Client: The target is the DUF3168 domain-containing protein from Bacteroides thetaiotaomicron.

Target sequence: MSHYEASKEIRGVLLDDASIMEAVGDNVFPLVADEGTEGDYITLQRDGFIQDTTKMGVARRDPYVYVCVVSADSQRSQDIAGLVVKALEGRYTDPEMEIRLEDDTEEYEAGKYIQVMKFLVRL

Starting nanobody: QLQLVESGGGLVQAGGSLRLSCTASGFSKTMGWFRQGPGKEREFVASIYVPVDLMYYADSVKGRFTISRDNAKNTLYLQMNSLKSEDTAVYYCAAVDRFLLFGDLPPENFDYWGKGTRVTVSS

Predicted complex (target, then binder):
């Protein structure tokens, strides 16, 4: 899998998760939410990567994918972020990848509570 | 009040590279670079959301410019590679103590500004 595809794969995992679907439905968007979106939602953005080199000079690029949970309710933003971590963290076989949360922070902006989560995708 | 001082501007040939620095009295949550070319309005170049290093780039510079920071020196950088004549501008360091959602990156969303440093790209 190319590291350029990591956001697409993570979006697929979230949309296939029953708890995420119950919490936000189809409100899982690349970069920005659709205009007029109602309720809580999730956005994704790939940004940056870690590069590994072997003795053979082969480089591996492990991308970061940032996942933002946006809610007007503080507790819901935290609860949904927990569901996101539970849905994403682990080892996968199709495609082969490992997803790990590396950092997060909580923000409040324009009446919204936002959980900003930084995931590393090891390919 | 946050103090921002840019440096590193100068004359460079097209295809060349230049690194701009912005020394800050402290980092806000979002730090960024803007530029203003002759007869043009100030436009977004790049930003970084400091708590987790989430970065945004204008399409015109993506792949050529890299924003980064050094916490120990309270310094924001803009590495500019593959410079073009259209990159000729006064470059400004900017800051705002907010997370900017949905590409809310216009100049009016930033509260603190440096005086700018001039970059001239000759053919």
């Amino acid at each position: 899998m190319s590291h350029y595809e990591a956001s697409k794969e993570i979006r697929g995992v979230l949309l296939d998760d029953a708890s995420i679907m119950e919490a936000v439905g189809d409100n899982v968007f690349p970069l920005v939410a659709d205009e007029g979106t109602e309720g809580d939602y999730i956005t994704l953005q790939r940004d940056g990567f870690i590069q590994d080199t072997t003795k053979m000079g082969v480089a591996r690029r492990d991308p970061y994918v940032y996942v933002c949970v946006v809610s007007a309710d503080s507790q819901r933003s935290q609860d949904i972020a927990g569901l996101v971590v539970k849905a994403l963290e682990g080892r996968y076989t199709d495609p082969e990848m490992e997803i790990r949360l590396e950092d997060d922070t909580e923000e409040y902006e324009a009446g919204k509570y936002i959980q900003v989560m930084k995931f590393l995708v090891r390919l | 009040q946050l103090q921002l001082v840019e440096s590193g501007g100068g004359l460079v040939q097209a295809g060349g590279s230049l690194r701009l620095s912005c020394t800050a009295s402290g980092f806000s949550k979002t730090m960024g670079w803007f530029r203003q070319g002759p007869g043009k309005e100030r436009e977004f170049v790049a930003s970084i959301y400091v708590p987790v290093d989430l970065m945004y780039y204008a399409d015109s510079v993506k792949g050529r410019f890299t924003i980064s920071r050094d916490n120990a020196k309270n310094t924001l950088y803009l590495q500019m590679n593959s410079l073009k004549s259209e990159d000729t501008a006064v470059y400004y360091c900017a800051a705002v103590d907010r997370f900017l959602l949905f590409g809310d990156l216009p100049p009016e969303n930033f509260d603190y500004w440096g005086k700018g440093t001039r970059v001239t790209v000759s053919s």

Consultant: All structures and outcomes here come from a prediction model, not from measurements.

Client: The first edit is V52L. Binder Val52 rests against target Tyr66, Asp103 and Asp104, with a backbone hydrogen bond to Tyr66. What happens?

Consultant: Predicted binding is much stronger, and this design becomes the template. Leu52 trades packing on target Tyr66 for Thr105 and Val116, keeps the backbone bond and adds another to Lys118. The longer nonpolar side chain probably fits across these strands better.

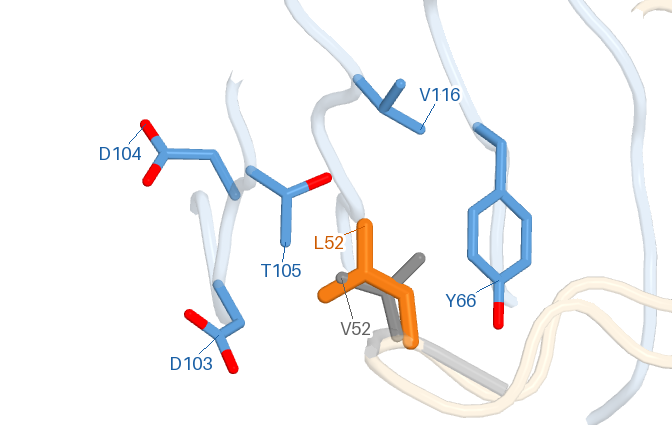
V52L beside target Tyr66, Asp103, Asp104, Thr105 and Val116, with the old side chain gray, the new one orange and target residues blue. In every panel, a dashed line is a polar contact in that particular model; only those that persist from model to model count as bonds in the text.

Client: What about D53G/F102G? Binder Asp53 has a backbone hydrogen bond to target Tyr66, and Phe102 touches target Leu31 and Val32.

Consultant: This design is less likely to bind, by the model. Both glycines only graze the target, and binder Leu101 loses contact with target Ile114. Lost packing or a looser backbone could be responsible.

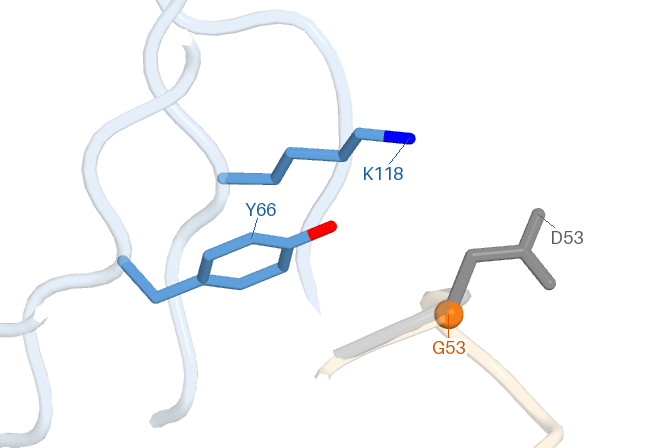
D53G near target Tyr66 and Lys118.

Client: Binder Tyr49 hydrogen-bonds to target Thr105 and Glu107 and leans on the latter. How does Y49Q fare?

Consultant: Predicted binding is far weaker, and the nanobody cannot be placed reliably. Glutamine can form hydrogen bonds too, but may lack the ring's reach and rigidity.

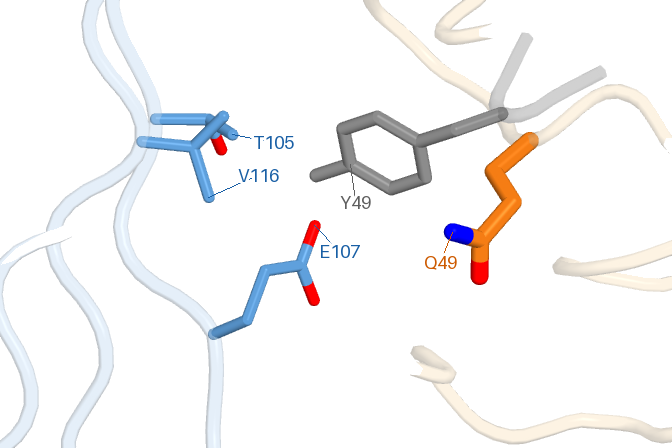
Y49Q with target Thr105, Glu107 and Val116.

Client: And F99K/F102I? Binder Phe99 lies against target Glu107, Ile114 and Val116, while Phe102 meets the target loop at Leu31 and Val32.

Consultant: The model makes binding much less likely and gives no trustworthy arrangement. A charge beside nonpolar Ile114 and Val116 is a plausible cause, though this pair cannot separate the edits.

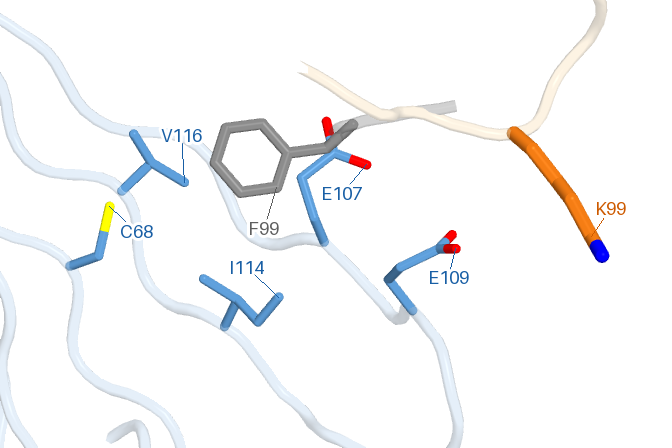
F99K, overlaid on the earlier design's pose, with target Cys68, Glu107, Glu109, Ile114 and Val116.

Client: Binder Arg98 sits against target Glu109 and forms a salt bridge with it. What does R98K do?

Consultant: It weakens predicted binding sharply, leaving the complex uncertain. Positive charge alone seems insufficient, so arginine's length or broad, flat tip may matter.

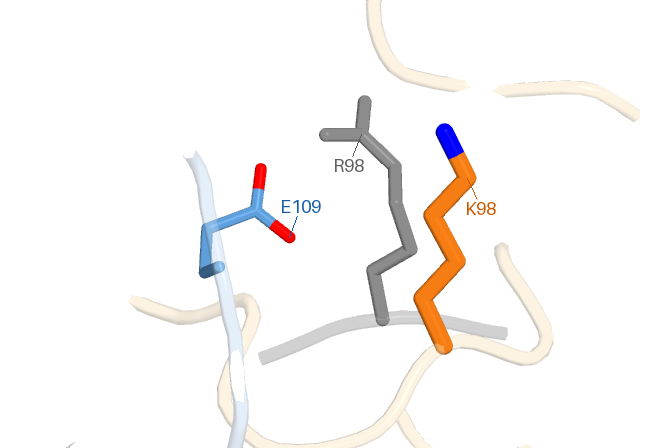
R98K, overlaid on the earlier design's pose, beside target Glu109.

Client: F99N changes the binder ring that covers target Glu107, Ile114 and Val116. What is the result?

Consultant: The design is far less likely to bind, by the model, and no dependable contacts emerge. Small, polar asparagine is presumably a poor cover for that hydrophobic patch.

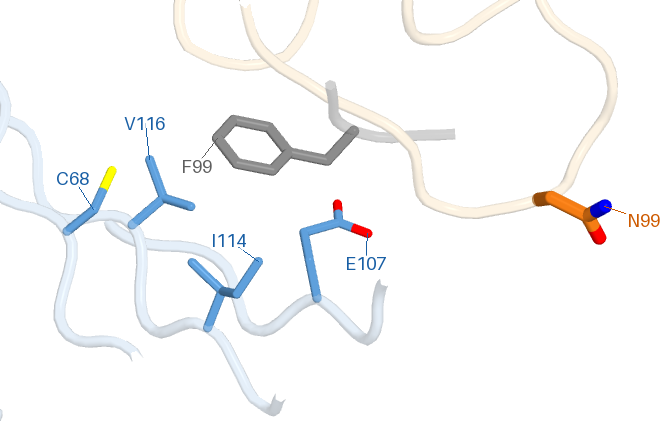
F99N, overlaid on the earlier design's pose, with target Cys68, Glu107, Ile114 and Val116.

Client: What about D53G alone, where the binder has that backbone bond to target Tyr66?

Consultant: Predicted binding is weaker, even with Phe102 intact. Gly53 loses the bond and only brushes target Asp47 and Tyr66, although binder Phe99 gains target Cys68. Glycine's flexibility may unsettle the backbone geometry that the bond needs.

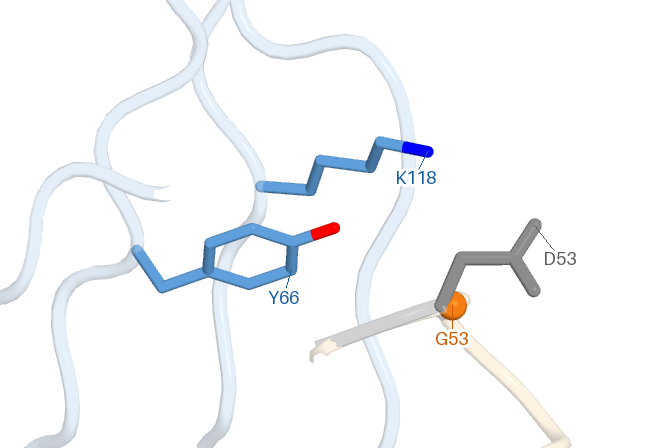
D53G beside target Tyr66 and Lys118.

Client: Binder Pro51 makes only glancing contact with target Thr105. How does P51H compare?

Consultant: Binding becomes less likely in the model. His51 skims target Glu107, and binder Tyr49 exchanges its hydrogen bond to target Thr105 for packing. Proline may serve mainly to shape the loop for its neighbors.

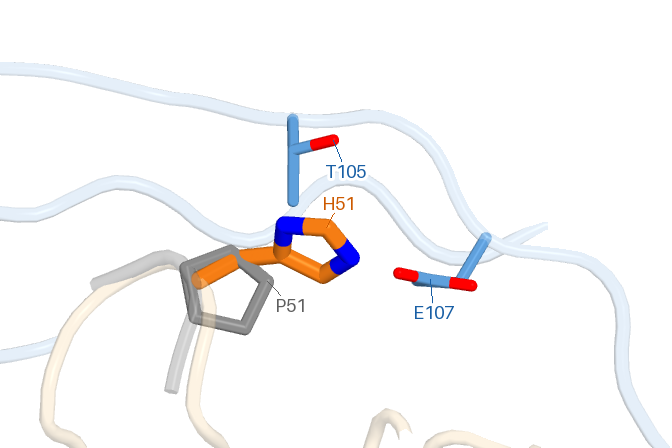
P51H near target Thr105 and Glu107.

Client: Next is L52G. Binder Leu52 spans target Asp103, Asp104, Thr105 and Val116, with backbone bonds to Tyr66 and Lys118.

Consultant: Predicted binding is much weaker, with no convincing placement. Removing the side chain probably sacrifices both its packing and its restraint on the backbone.

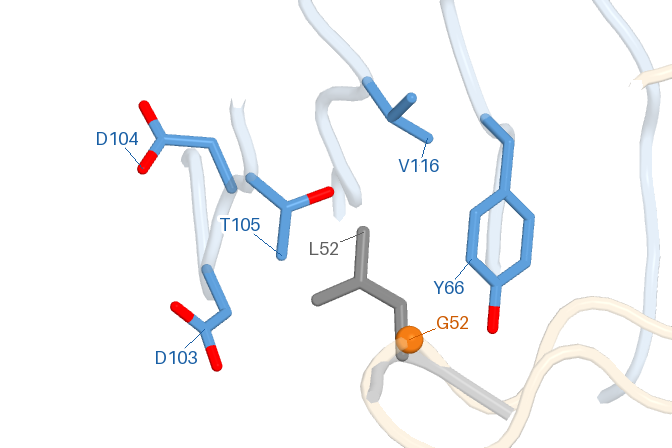
L52G, overlaid on the earlier design's pose, with target Tyr66, Asp103, Asp104, Thr105 and Val116.

Client: What of L54M/F102Y? Binder Leu54 touches target Gln45, Asp47 and Tyr66, and Phe102 touches target Leu31 and Val32.

Consultant: The pair strengthens predicted binding, so both edits join the template. Met54 keeps target Gln45 and Tyr66, and Tyr102 keeps Leu31. Binder Tyr56 also reaches Leu31, while binder Met55 loses its backbone bond to Asp47. These mixed changes don't clearly explain the gain, and neither edit can claim it alone.

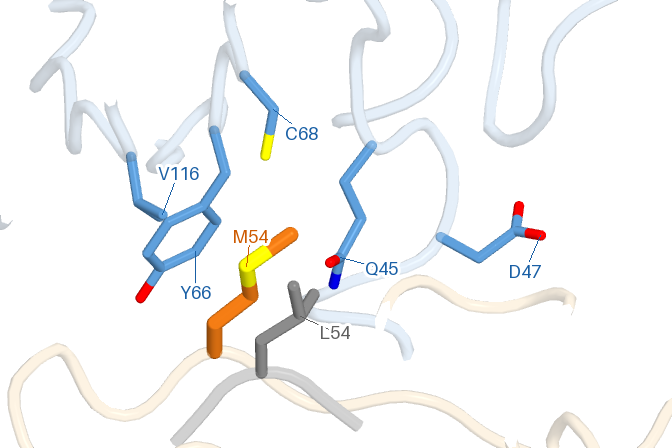
L54M among target Gln45, Asp47, Tyr66, Cys68 and Val116.

Client: How does L52K do, replacing the binder leucine that lies over target Asp103, Asp104, Thr105 and Val116?

Consultant: By the model, it is much less likely to bind, and its position on the target is unresolved. Despite the nearby aspartates, lysine may be poorly suited beside the target's nonpolar Val116 and positive Lys118.

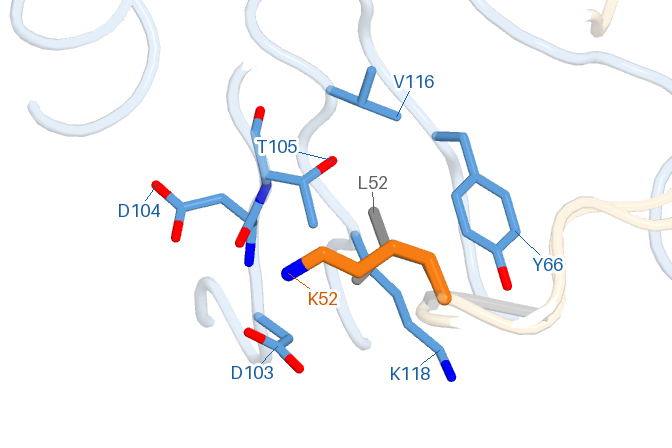
L52K, overlaid on the earlier design's pose, with target Tyr66, Asp103, Asp104, Thr105, Val116 and Lys118.

Client: Then R98Y/L101P. Binder Arg98 pairs with target Glu109, and Leu101 rests on target Cys68 and Ile114.

Consultant: Predicted binding weakens. Tyr98 still touches Glu109 but cannot form the salt bridge, and Pro101 leaves its patch, only grazing target Leu31 and Gln45. Either loss could contribute.

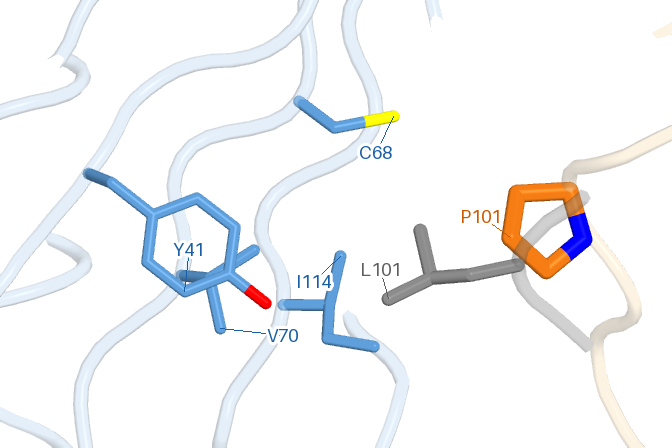
L101P with target Tyr41, Cys68, Val70 and Ile114.

Client: And R98Y by itself, at the binder's salt bridge to target Glu109?

Consultant: This design is also less likely to bind than the template, by the model. Tyr98 stays against Glu109 without the charge pairing. It costs less than lysine does, which suggests that a large, flat group supplies part of what arginine offers.

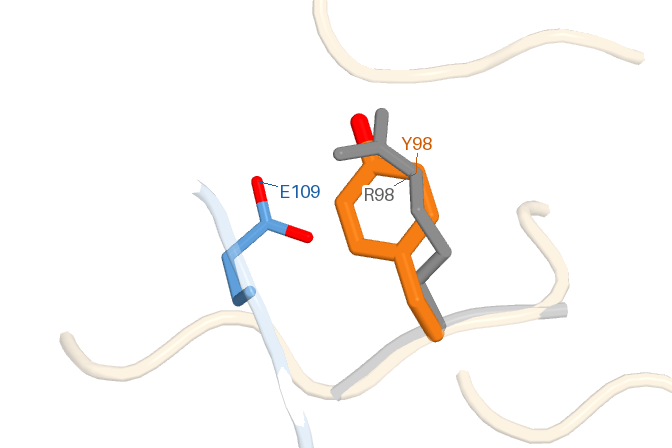
R98Y beside target Glu109.

Client: What does L52D do, where binder Leu52 meets target Asp103, Asp104, Thr105 and Val116?

Consultant: Predicted binding is far weaker, and the model settles on no reliable complex. Aspartate probably repels the two target aspartates while giving up leucine's nonpolar packing.

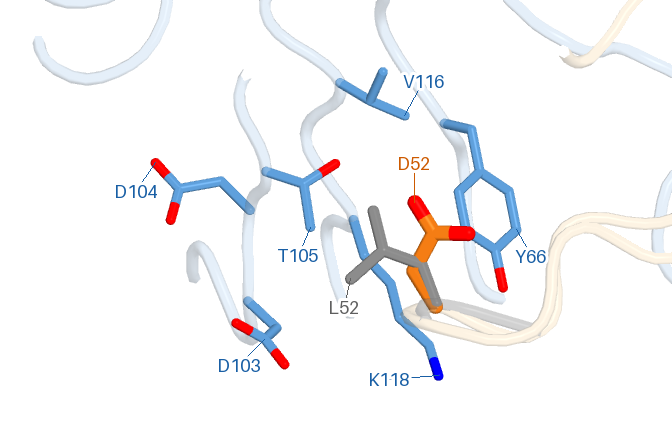
L52D, overlaid on the earlier design's pose, with target Tyr66, Asp103, Asp104, Thr105, Val116 and Lys118.

Client: Binder Pro106 has no consistent contact with the target. What comes of P106R?

Consultant: The design is more likely to bind, by the model, and becomes the template. Arg106 has no lasting contact either, but binder Met54 gains target Cys68, and target Glu109 gains packing from binder Leu100 and a backbone bond from Leu101 while losing packing from Arg98. The effect may be indirect, through the loop's shape.

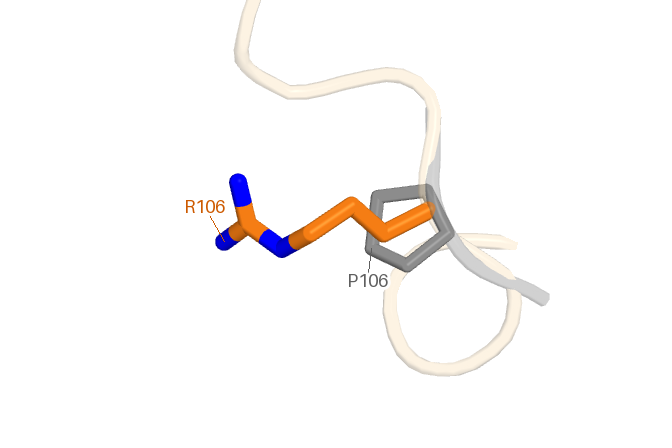
P106R, with no target residue close enough to draw.

Client: Binder Leu100 now touches target Glu109. What about L100I?

Consultant: Predicted binding is about the same, so the template stays. Ile100 hardly reaches Glu109, and binder Arg98 loses its salt bridge, which suggests that the bridge is not essential in this template.

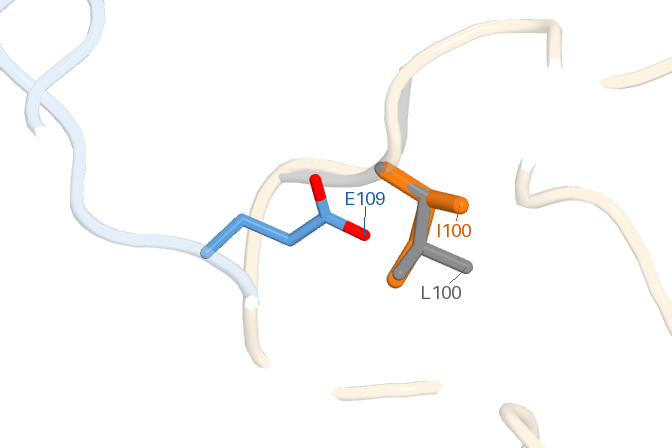
L100I near target Glu109.

Client: Y102F restores the binder's original residue where Tyr102 touches target Leu31. Does it matter?

Consultant: The model finds binding about as likely, and the template keeps Tyr102. Phe102 holds the same contact, so the hydroxyl seems dispensable. Target Glu109 loses its backbone bond from binder Leu101 but also the nearby negative charge of binder Asp104, changes that may offset each other.

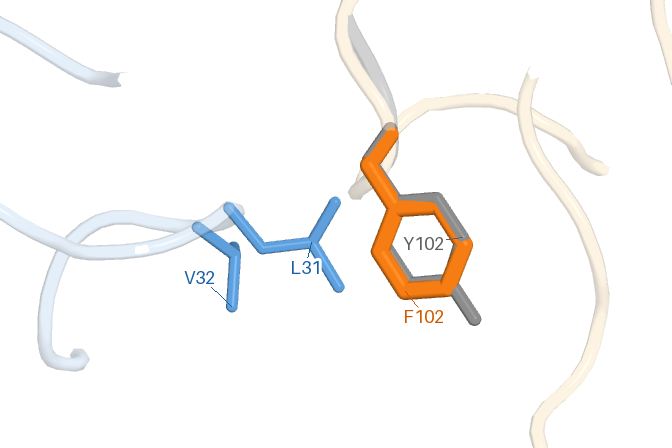
Y102F with target Leu31 and Val32.

Client: And Y56S/F99L? Binder Tyr56 lies against target Leu31 and Gln45, and Phe99 against target Cys68, Glu107, Ile114 and Val116.

Consultant: There is little change in predicted binding, and neither edit is kept. Ser56 hydrogen-bonds to Gln45, while Leu99 retains Glu107 and Ile114. Position 99 may need hydrophobic bulk more than an aromatic ring, though the edits could be compensating for each other.

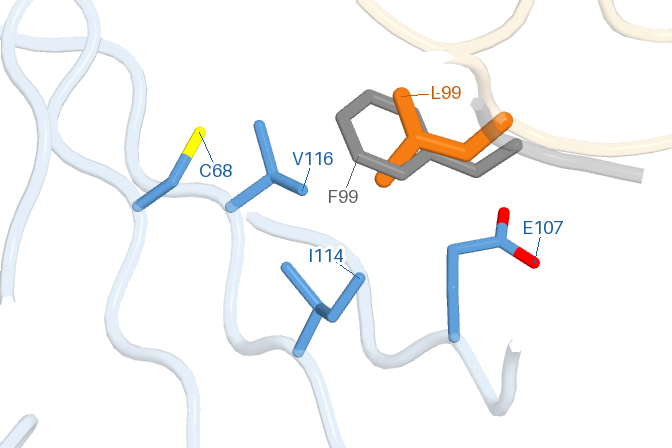
F99L among target Cys68, Glu107, Ile114 and Val116.

Client: Which design comes out best overall?

Consultant: The template carrying V52L/L54M/F102Y/P106R. Its predicted binding is much stronger than the starting nanobody's, and its interface is modelled with confidence.

Final sequence: QLQLVESGGGLVQAGGSLRLSCTASGFSKTMGWFRQGPGKEREFVASIYVPLDMMYYADSVKGRFTISRDNAKNTLYLQMNSLKSEDTAVYYCAAVDRFLLYGDLRPENFDYWGKGTRVTVSS

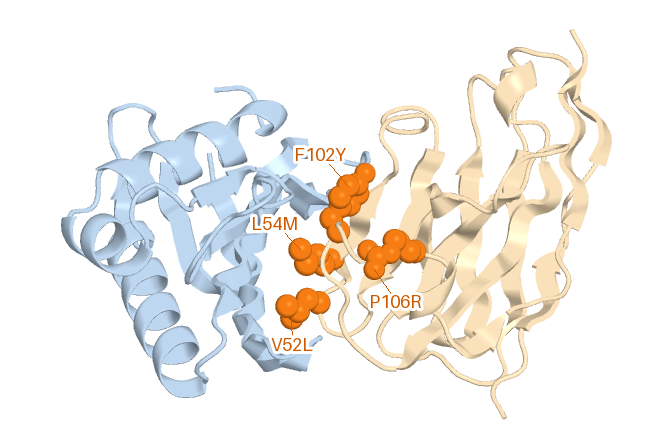
The final complex, with the target pale blue, the binder pale orange and side chains that differ from the start as orange spheres.

Client: So what does this target want from a binder?

Consultant: The predictions favor nonpolar packing across the target's strands, supported by hydrogen bonds. The clearest preference is leucine at binder position 52, reaching target Thr105 and Val116. Binder position 99 favors a hydrophobic side chain over target Ile114, with binder Leu101 packing alongside. Tyrosine is preferred at binder position 49, bonding to target Thr105 and Glu107, and arginine at 98, facing target Glu109.

They also favor keeping binder Pro51 and Asp53, taking Met54 together with an aromatic residue at 102 against target Leu31, and having arginine rather than proline at 106. Position 100 tolerates leucine or isoleucine. The binder edits to avoid, by the model, are glycine or a charge at 52, glycine at 53, glutamine at 49, a polar side chain at 99, and tyrosine or especially lysine at 98.